Side-chain replacements in a nanobody against an OmpR/PhoB-type domain-containing protein

The target is an OmpR/PhoB-type domain-containing protein from Micromonosporaceae.

Target sequence: MAQDELSILLLGPVRACRGDTLLYLGTPRQREVLAVLAMRSGMVMSVAQIVEAIWVGRRPDSVENMVHTYIGRLRRALEPPGHRPALARVLRSTRPGYTLDIPADAVDTIRFEQDVRGARAARSQADLPRSLYLFQRGLTRWSGRALHEATGPLAEAERIRLAELRQDVLEEMTGVRLLLGDIENVVAELRWMLAEHPMRERLWELLLIALGQTSRRAEALTAFQDARTTLADRLGVEPGHRLQDLHRRLLRSEPVTVWPWWERRVPV

Starting nanobody, numbered sequentially along the chain: QLQLVESGGGLVQAGGSLRLSCTASGSTYPMGWFRQGPGKEREFVAVISRDGSFTDYVDSVKGRFTISRDNAKNTLYLQMNSLKSEDTAVYYCAASALGRYGEQYWGKGTRVTVSS

Co-folded model of the target and the binder:
């Protein structure tokens, strides 16, 4: 039996589903209006606020009428089958604007953030298998570049925030995998991530730890030189203190372990 | 599912050259070469970013091996020069879905044998 539950998907192309059924949402601007309302789920958004969220600088003279038209079209797509369109309960008129009245966790960004918080909580309780599961579940919610085709200022700010959170999750999950002893797969994946993000020092740190924990000390020392060369060539900088400390420990054959970069720094 | 097919392996004398190729069914991933020598663990050889703008190598092949890609042909290359007997291995083409857990793709490998 198909579920009647509405889902709004922002972790890729903007989409909506009722149960397993993909809903037709119309043009990119119509989808962006829905995305704005979903990012503010449960809150009243005036027409002016919707316009400010989507258009920067020049805008059509008829932009307020366009918003009302898009709302009307979105209502026809979002209401349950068999209801009367004039009695919309999902996308409500709420003075002085509109409200997307759905459970917050019907939006995939909220579900992703819930998974991240759950994963971090499980990690702090040393339940590493559950932490890994929740990080993985969060990442599987992504189907592409967040808020794809949305070009307005609110969507752009949210995309930047979500991309940074996703990268944090990848790095944190890798640390959990190291603590679980998944070293060989972690080394391979870190090489891939570094190919795309060669200037992210935390990825180099994780690689050094992974190699240093497996009697691959010579490889770890070589990886530090690769990091130094890459940072010098691309940014004109030397490695930071955490990366240099890992190098010093490796030179001295001291233990290396995941440093919890998500916790407050230890005072010097 | 991304499929990877290697070619270009064979027997070569020390000091010689070989060029390995890997044809991919898609081209949106960072790719690389790994190798496994007789009785050894699989080791990293080289990696290249999706757009080809970043490359990196294991130290033992720097200056001798060159990784490149042609995204129009969905093909990855490894030019191997000044080959040594320690380069004898099965060479694997690999790709990753940008660090997503469990989304690594591997070819079946191509054998390179370097004779003295």
């Amino acid at each position: 039996m198909a579920q009647d539950e509405l889902s709004i998907l922002l972790l890729g192309p903007v989409r909506a589903c009722r149960g397993d059924t993909l809903l037709y949402l119309g043009t990119p601007r119509q989808r962006e209006v829905l995305a704005v309302l979903a990012m503010r789920s449960g809150m009243v958004m005036s027409v002016a606020q919707i316009v400010e969220a989507i258009w920067v600088g020049r805008r059509p003279d008829s932009v307020e009428n366009m918003v009302h038209t898009y709302i009307g079209r979105l209502r026809r797509a979002l209401e349950p089958p068999g209801h009367r369109p004039a009695l919309a309960r999902v996308l409500r008129s709420t003075r002085p604007g509109y409200t997307l009245d759905i459970p917050a966790d019907a939006v995939d960004t909220i579900r992703f953030e819930q998974d991240v918080r759950g994963a971090r909580a499980a990690r702090s309780q040393a339940d590493l298998p559950r932490s890994l599961y929740l990080f993985q579940r969060g990442l599987t919610r992504w189907s592409g570049r967040a808020l794809h085709e949305a070009t307005g200022p609110l969507a752009e700010a949210e995309r930047i925030r979500l991309a940074e959170l996703r990268q944090d999750v990848l790095e944190e999950m890798t640390g959990v995998r190291l603590l679980l002893g998944d070293i060989e797969n972690v080394v391979a994946e870190l090489r891939w991530m570094l190919a795309e993000h060669p200037m992210r020092e935390r990825l180099w740190e994780l690689l050094l730890i992974a190699l240093g924990q497996t009697s691959r000390r010579a490889e770890a020392l070589t990886a530090f030189q690769d990091a130094r060369t890459t940072l010098a060539d691309r940014l004109g900088v030397e490695p930071g203190h955490r990366l240099q400390d890992l190098h010093r420990r490796l030179l001295r054959s001291e233990p290396v372990t995941v440093w919890p970069w998500w916790e407050r720094r230890v005072p010097v | 599912q991304l499929q990877l097919v290697e070619s270009g392996g064979g027997l070569v004398q020390a000091g010689g050259s070989l060029r390995l190729s890997c044809t991919a069914s898609g081209s949106t991933y960072p790719m690389g070469w790994f190798r496994q020598g007789p009785g050894k663990e699989r080791e990293f050889v080289a990696v290249i970013s999706r757009d080809g703008s970043f490359t990196d190598y294991v130290d033992s092949v720097k200056g001798r091996f060159t990784i490149s890609r042609d995204n129009a042909k969905n093909t990855l290359y490894l030019q191997m020069n000044s080959l040594k007997s320690e380069d004898t291995a099965v060479y694997y083409c690999a790709a990753s879905a940008l660090g997503r857990y469990g989304e690594q793709y591997w070819g079946k490998g191509t054998r390179v044998t370097v004779s003295s």

Nothing here is assayed: all structures and effects on binding are model predictions.

In the starting binder, V47->E + F54->E + A95->I is predicted to reduce binding severely. Originally, V47 lies against target W192 and A195, F54 rests on target L194, A195, P198 and R234, and A95 only grazes target W192. The variant cannot be placed reliably. Carboxylates probably suit this largely nonpolar surface poorly, although the effects of the replacements cannot be separated. The starting design remains the parent sequence, on which further variants are built.

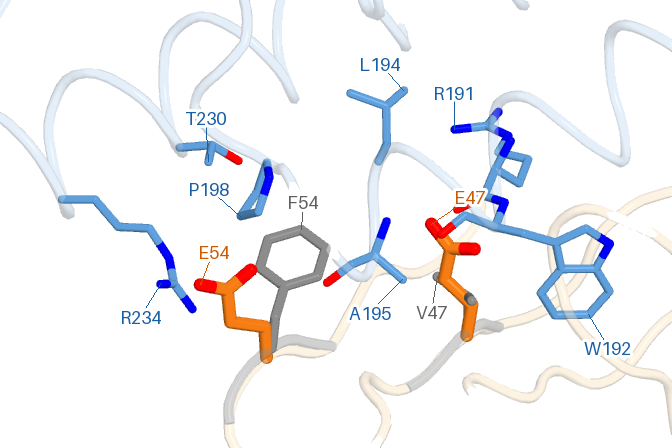
F54->E and V47->E laid onto the parent pose near target W192, A195 and P198, with old side chains gray, new ones orange and target residues blue. These views use one predicted model apiece and draw its polar contacts as dashes; only those that persist from model to model count as bonds in the text.

Following S49->W + S53->Y + A94->L, the target is expected to be bound far worse than by the parent sequence. The original residues are small: S49 skims target A195 and E196, S53 makes a backbone hydrogen bond with target R234, and A94 meets target W192. No dependable pose emerges, perhaps because the larger side chains do not all fit.

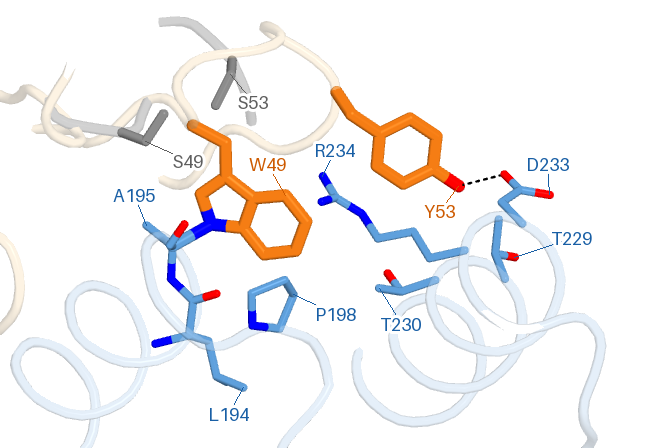
S49->W and S53->Y near target A195, P198 and R234.

Once V47->A is made, the modelled binder grips the target far more loosely than the parent sequence does. Alanine lacks the methyl branches with which valine reaches target W192 and A195, and the variant has no well-defined pose. This isolated replacement suggests that nonpolar bulk against this target helix is central to the interface.

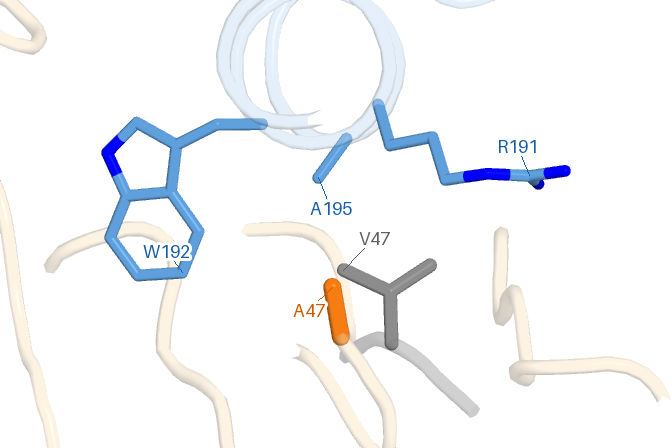
V47->A beside target R191, W192 and A195.

In this binder, G32->L + R50->K + A94->V sharply reduces predicted binding. G32 and A94 lie beside target W192, while R50 forms a salt bridge and a backbone hydrogen bond with target E196. Lysine keeps the charge but alters its geometry, and the other replacements may crowd the tryptophan. Without a trustworthy pose, either explanation remains possible.

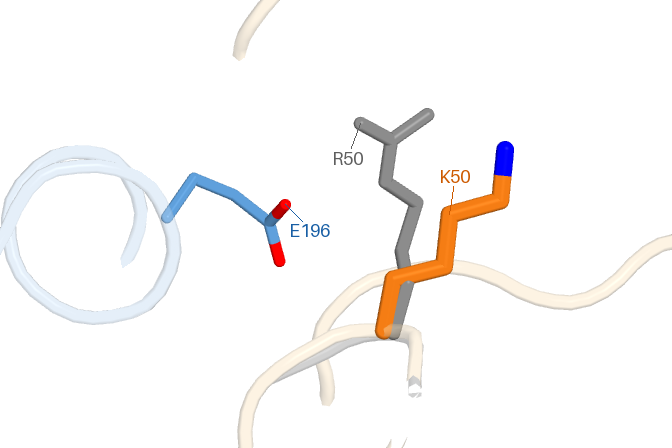
R50->K laid onto the parent pose, beside target E196.

Following R100->N, the target is predicted to be bound better than by the parent sequence. The arginine only brushes target T140, W142 and R166, and the asparagine has no lasting partner. Elsewhere, binder F44 gains contact with target W192 and binder Y101 with target L170, while binder R50 and L98 lose contacts with target E196. The benefit may therefore come from a shift in seating. This variant becomes the parent sequence.

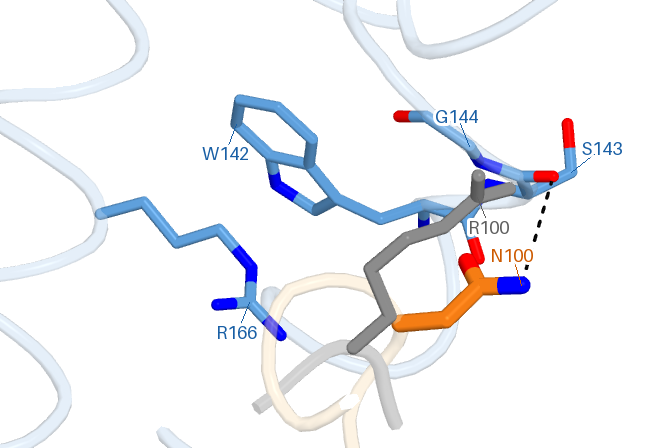
R100->N near target W142, S143, G144 and R166, with the earlier binder laid onto the new pose.

Once F54->Y + N100->R + Q104->K is made, the binder is expected to grip the target more tightly than the parent sequence does. Y54 keeps the aromatic contacts with target L194, A195, P198 and W204. The restored R100 now lies against target loop residue S143 and makes a backbone hydrogen bond with target R166. Whereas Q104 has no steady partner, K104 reaches target W192, to which binder S96 also gains a hydrogen bond. No single replacement can be credited, and all are carried into the new parent sequence.

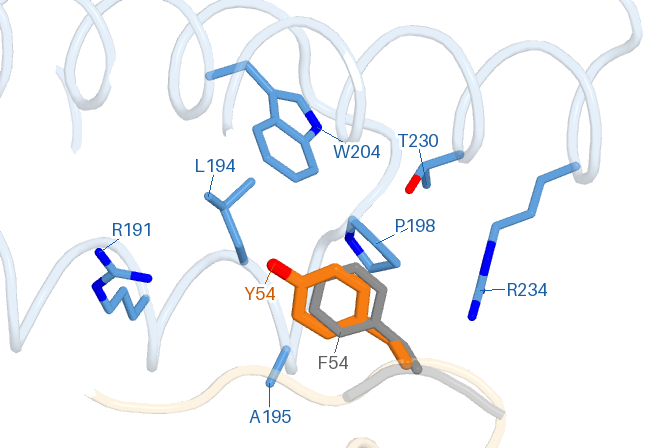
F54->Y among target L194, A195, P198 and W204.

In this binder, Y54->F + G99->F + Y101->W leaves computed binding about the same. Position 54 keeps its partners, and F99 spreads over the target loop from W142 to R145 while retaining the backbone hydrogen bond with target R166. W101 gives up target L139, but adds target R177, V186 and E189 and a hydrogen bond to target T174. The wider contact brings no net advantage, so the parent sequence is retained.

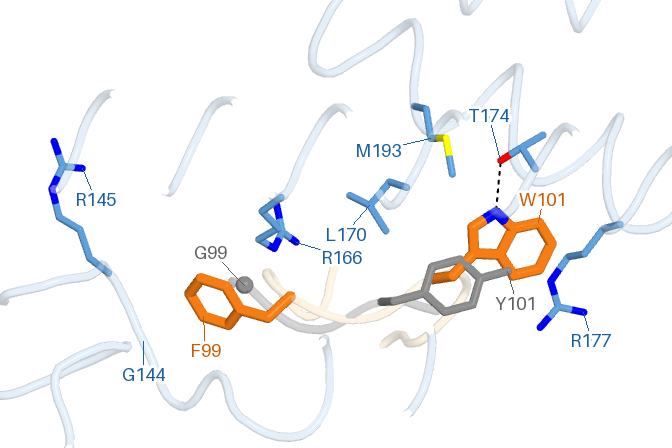
Y101->W and G99->F near target R145, R166, L170 and R177, with the earlier binder laid onto the new pose.

Following A94->G, the target is predicted to be bound worse than by the parent sequence. Both residues make only glancing contact with target W192. Among several shifts elsewhere, binder S96 exchanges its hydrogen bond to that tryptophan for simple packing. The local contacts explain little, although glycine may make the binder's strand too flexible.

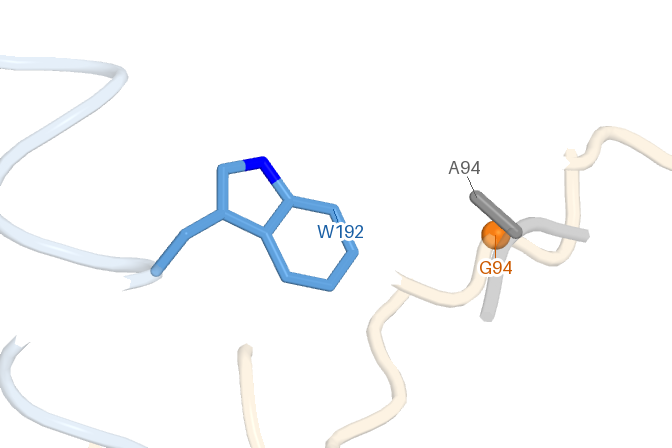
A94->G beside target W192.

Once K104->F is made, the modelled binder holds the target more loosely than the parent sequence does. Phenylalanine still meets target W192, but the backbone hydrogen bond between binder G99 and target R166 disappears. A flexible, positively charged side chain may suit the indole ring and nearby target E189 better than a rigid aromatic one.

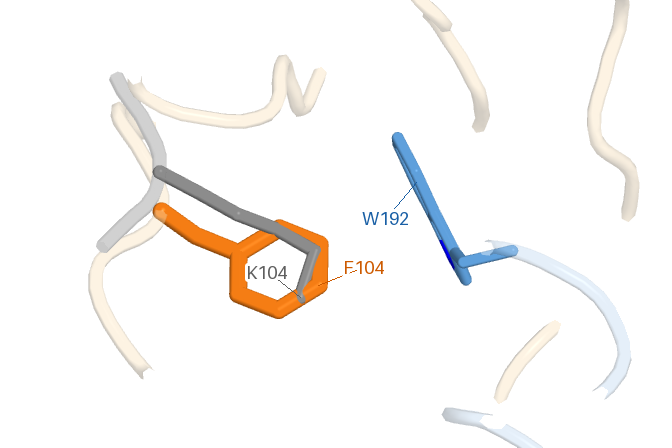
K104->F beside target W192.

In this binder, P30->H greatly reduces predicted binding. Proline rests on target A195 and E196; histidine keeps these contacts and adds packing and hydrogen bonds with target W192. However, binder S96 and G99 lose their hydrogen bonds to target W192 and R166, respectively, and binder Y101 leaves target L139. The larger ring seems to make its contacts at the expense of the binder loop bearing these residues.

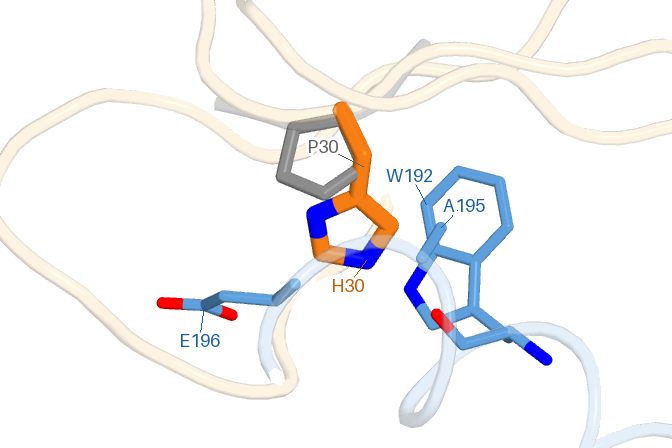
P30->H near target W192, A195 and E196.

Following S96->R, the target is expected to be bound much less well than by the parent sequence. Arginine lies along target W192 and forms a salt bridge with target E189, but the serine's hydrogen bond to the tryptophan is gone. Binder P30 also parts from target A195, and binder G99 loses its bond with target R166. The new charge pairing apparently cannot offset the disturbance caused by a long side chain.

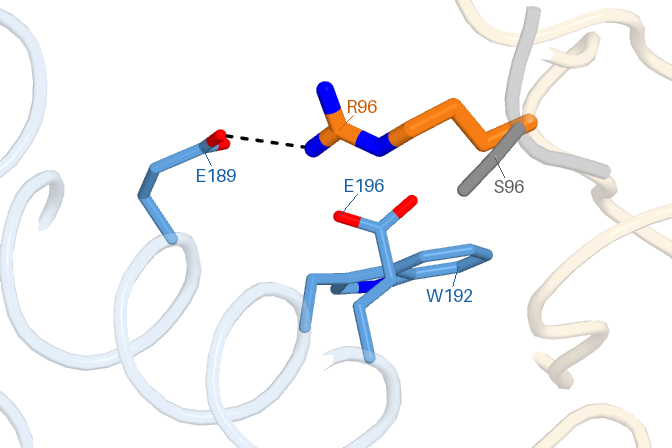
S96->R near target E189, W192 and E196.

Once D56->Y + S96->Y + G99->D is made, the binder's computed grip is far looser than that of the parent sequence. In the parent, D56 forms a salt bridge with target R191, while S96 and the G99 backbone bond with target W192 and R166. The variant has no reliable placement, so lost polar contacts and added bulk are only plausible causes.

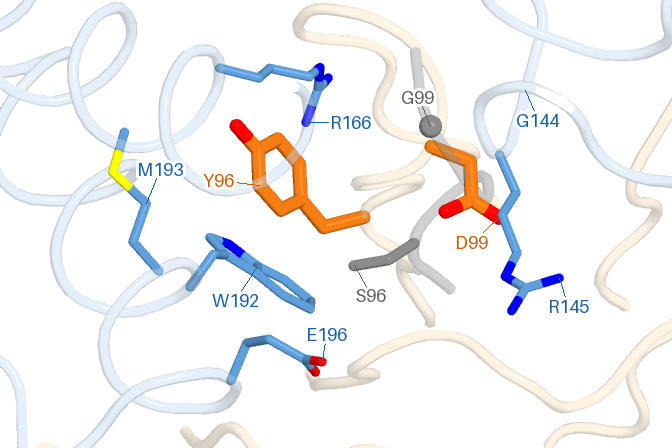
G99->D and S96->Y near target R145, R166, W192 and E196.

In this binder, A94->F + L98->T + K104->I is predicted to weaken binding greatly. The nanobody adopts a different pose: positions 94 and 104 leave target W192, with F94 grazing target P153 and A157 and I104 settling on target P153 and L154. T98 loses the leucine's faint contact with target G144 and R145. Crowding at position 94 would be consistent with the earlier leucine and valine variants, although none isolates it.

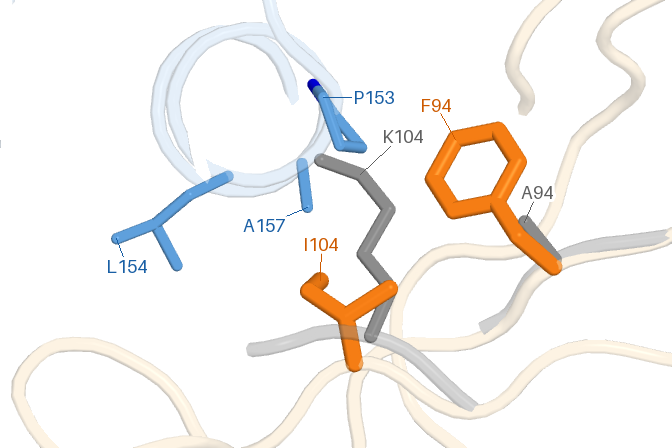
K104->I and A94->F near target P153, L154 and A157, with the earlier binder laid onto the new pose.

Following S96->K + G99->A + Y101->F, the model has the target bound far worse than by the parent sequence. K96 trades the hydrogen bond with target W192 for packing and a salt bridge to target E196. A99 loses the backbone bond with target R166, and F101 keeps target M173 but leaves target L139 and L170. The result resembles that of S96->R, though any of these replacements may contribute.

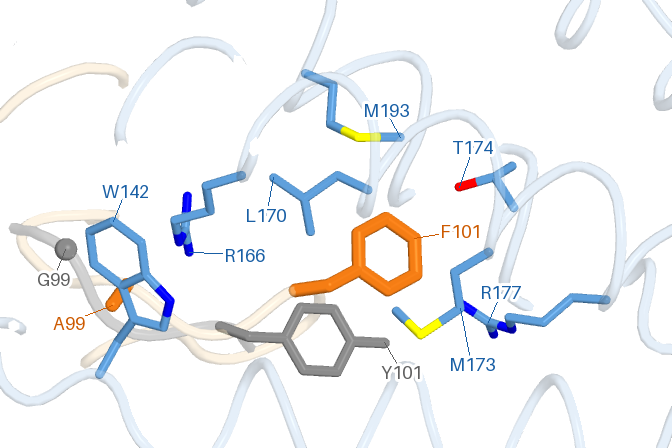
Y101->F and G99->A near target W142, R166, L170 and M173.

Once D56->Q is made, the binder is expected to grip the target about as tightly as the parent sequence does. Glutamine stays against target R191, with a hydrogen bond in place of the salt bridge. A neutral polar partner thus appears sufficient, but the replacement offers no gain and is not kept.

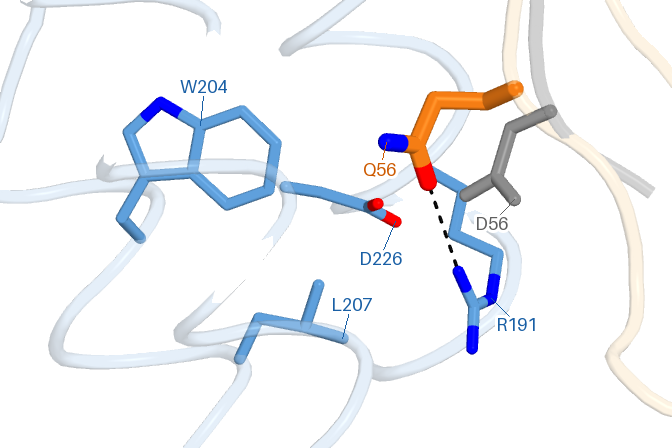
D56->Q near target R191, W204, L207 and D226.

The best design overall is the one produced by F54->Y + N100->R + Q104->K. Because position 100 returns to arginine, it differs from the start only by F54->Y + Q104->K. It is predicted to bind far better than the starting design, with moderate confidence in the modelled interface.

Final sequence: QLQLVESGGGLVQAGGSLRLSCTASGSTYPMGWFRQGPGKEREFVAVISRDGSYTDYVDSVKGRFTISRDNAKNTLYLQMNSLKSEDTAVYYCAASALGRYGEKYWGKGTRVTVSS

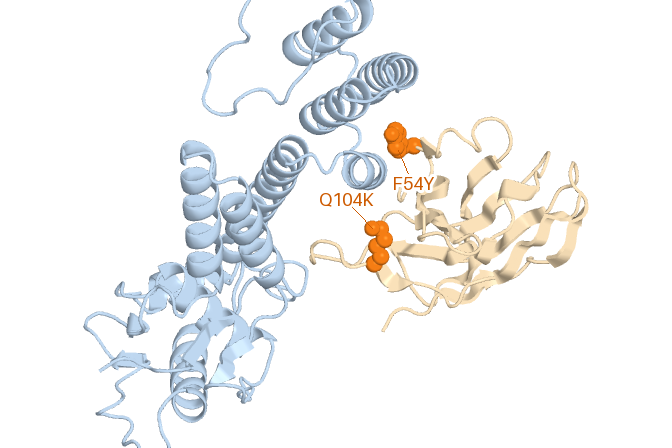
The final complex, with the target pale blue, the binder pale orange and the side chains that differ from the start as orange spheres.

Taken together, the predictions favor a binder that fits closely around target W192 and A195. Binder F34 and V47 supply nonpolar packing there, supported by proline at 30, alanine at 94, a small hydrogen-bonding serine at 96, and lysine in preference to phenylalanine at 104. Around this core, they favor an aromatic ring at binder position 54 against target L194, P198 and W204, an acidic or neutral polar residue at 56 for target R191, backbone bonds from 99 and 100 to target R166, and an aromatic side chain at 101 against target L170 and M173. They disfavor trimming binder V47 or A94, enlarging P30 or S96 and, less certainly, placing bulk at 94 or negative charge at 47 and 54. Added salt bridges and hydrogen bonds bring no predicted benefit here when they come at the cost of the existing fit.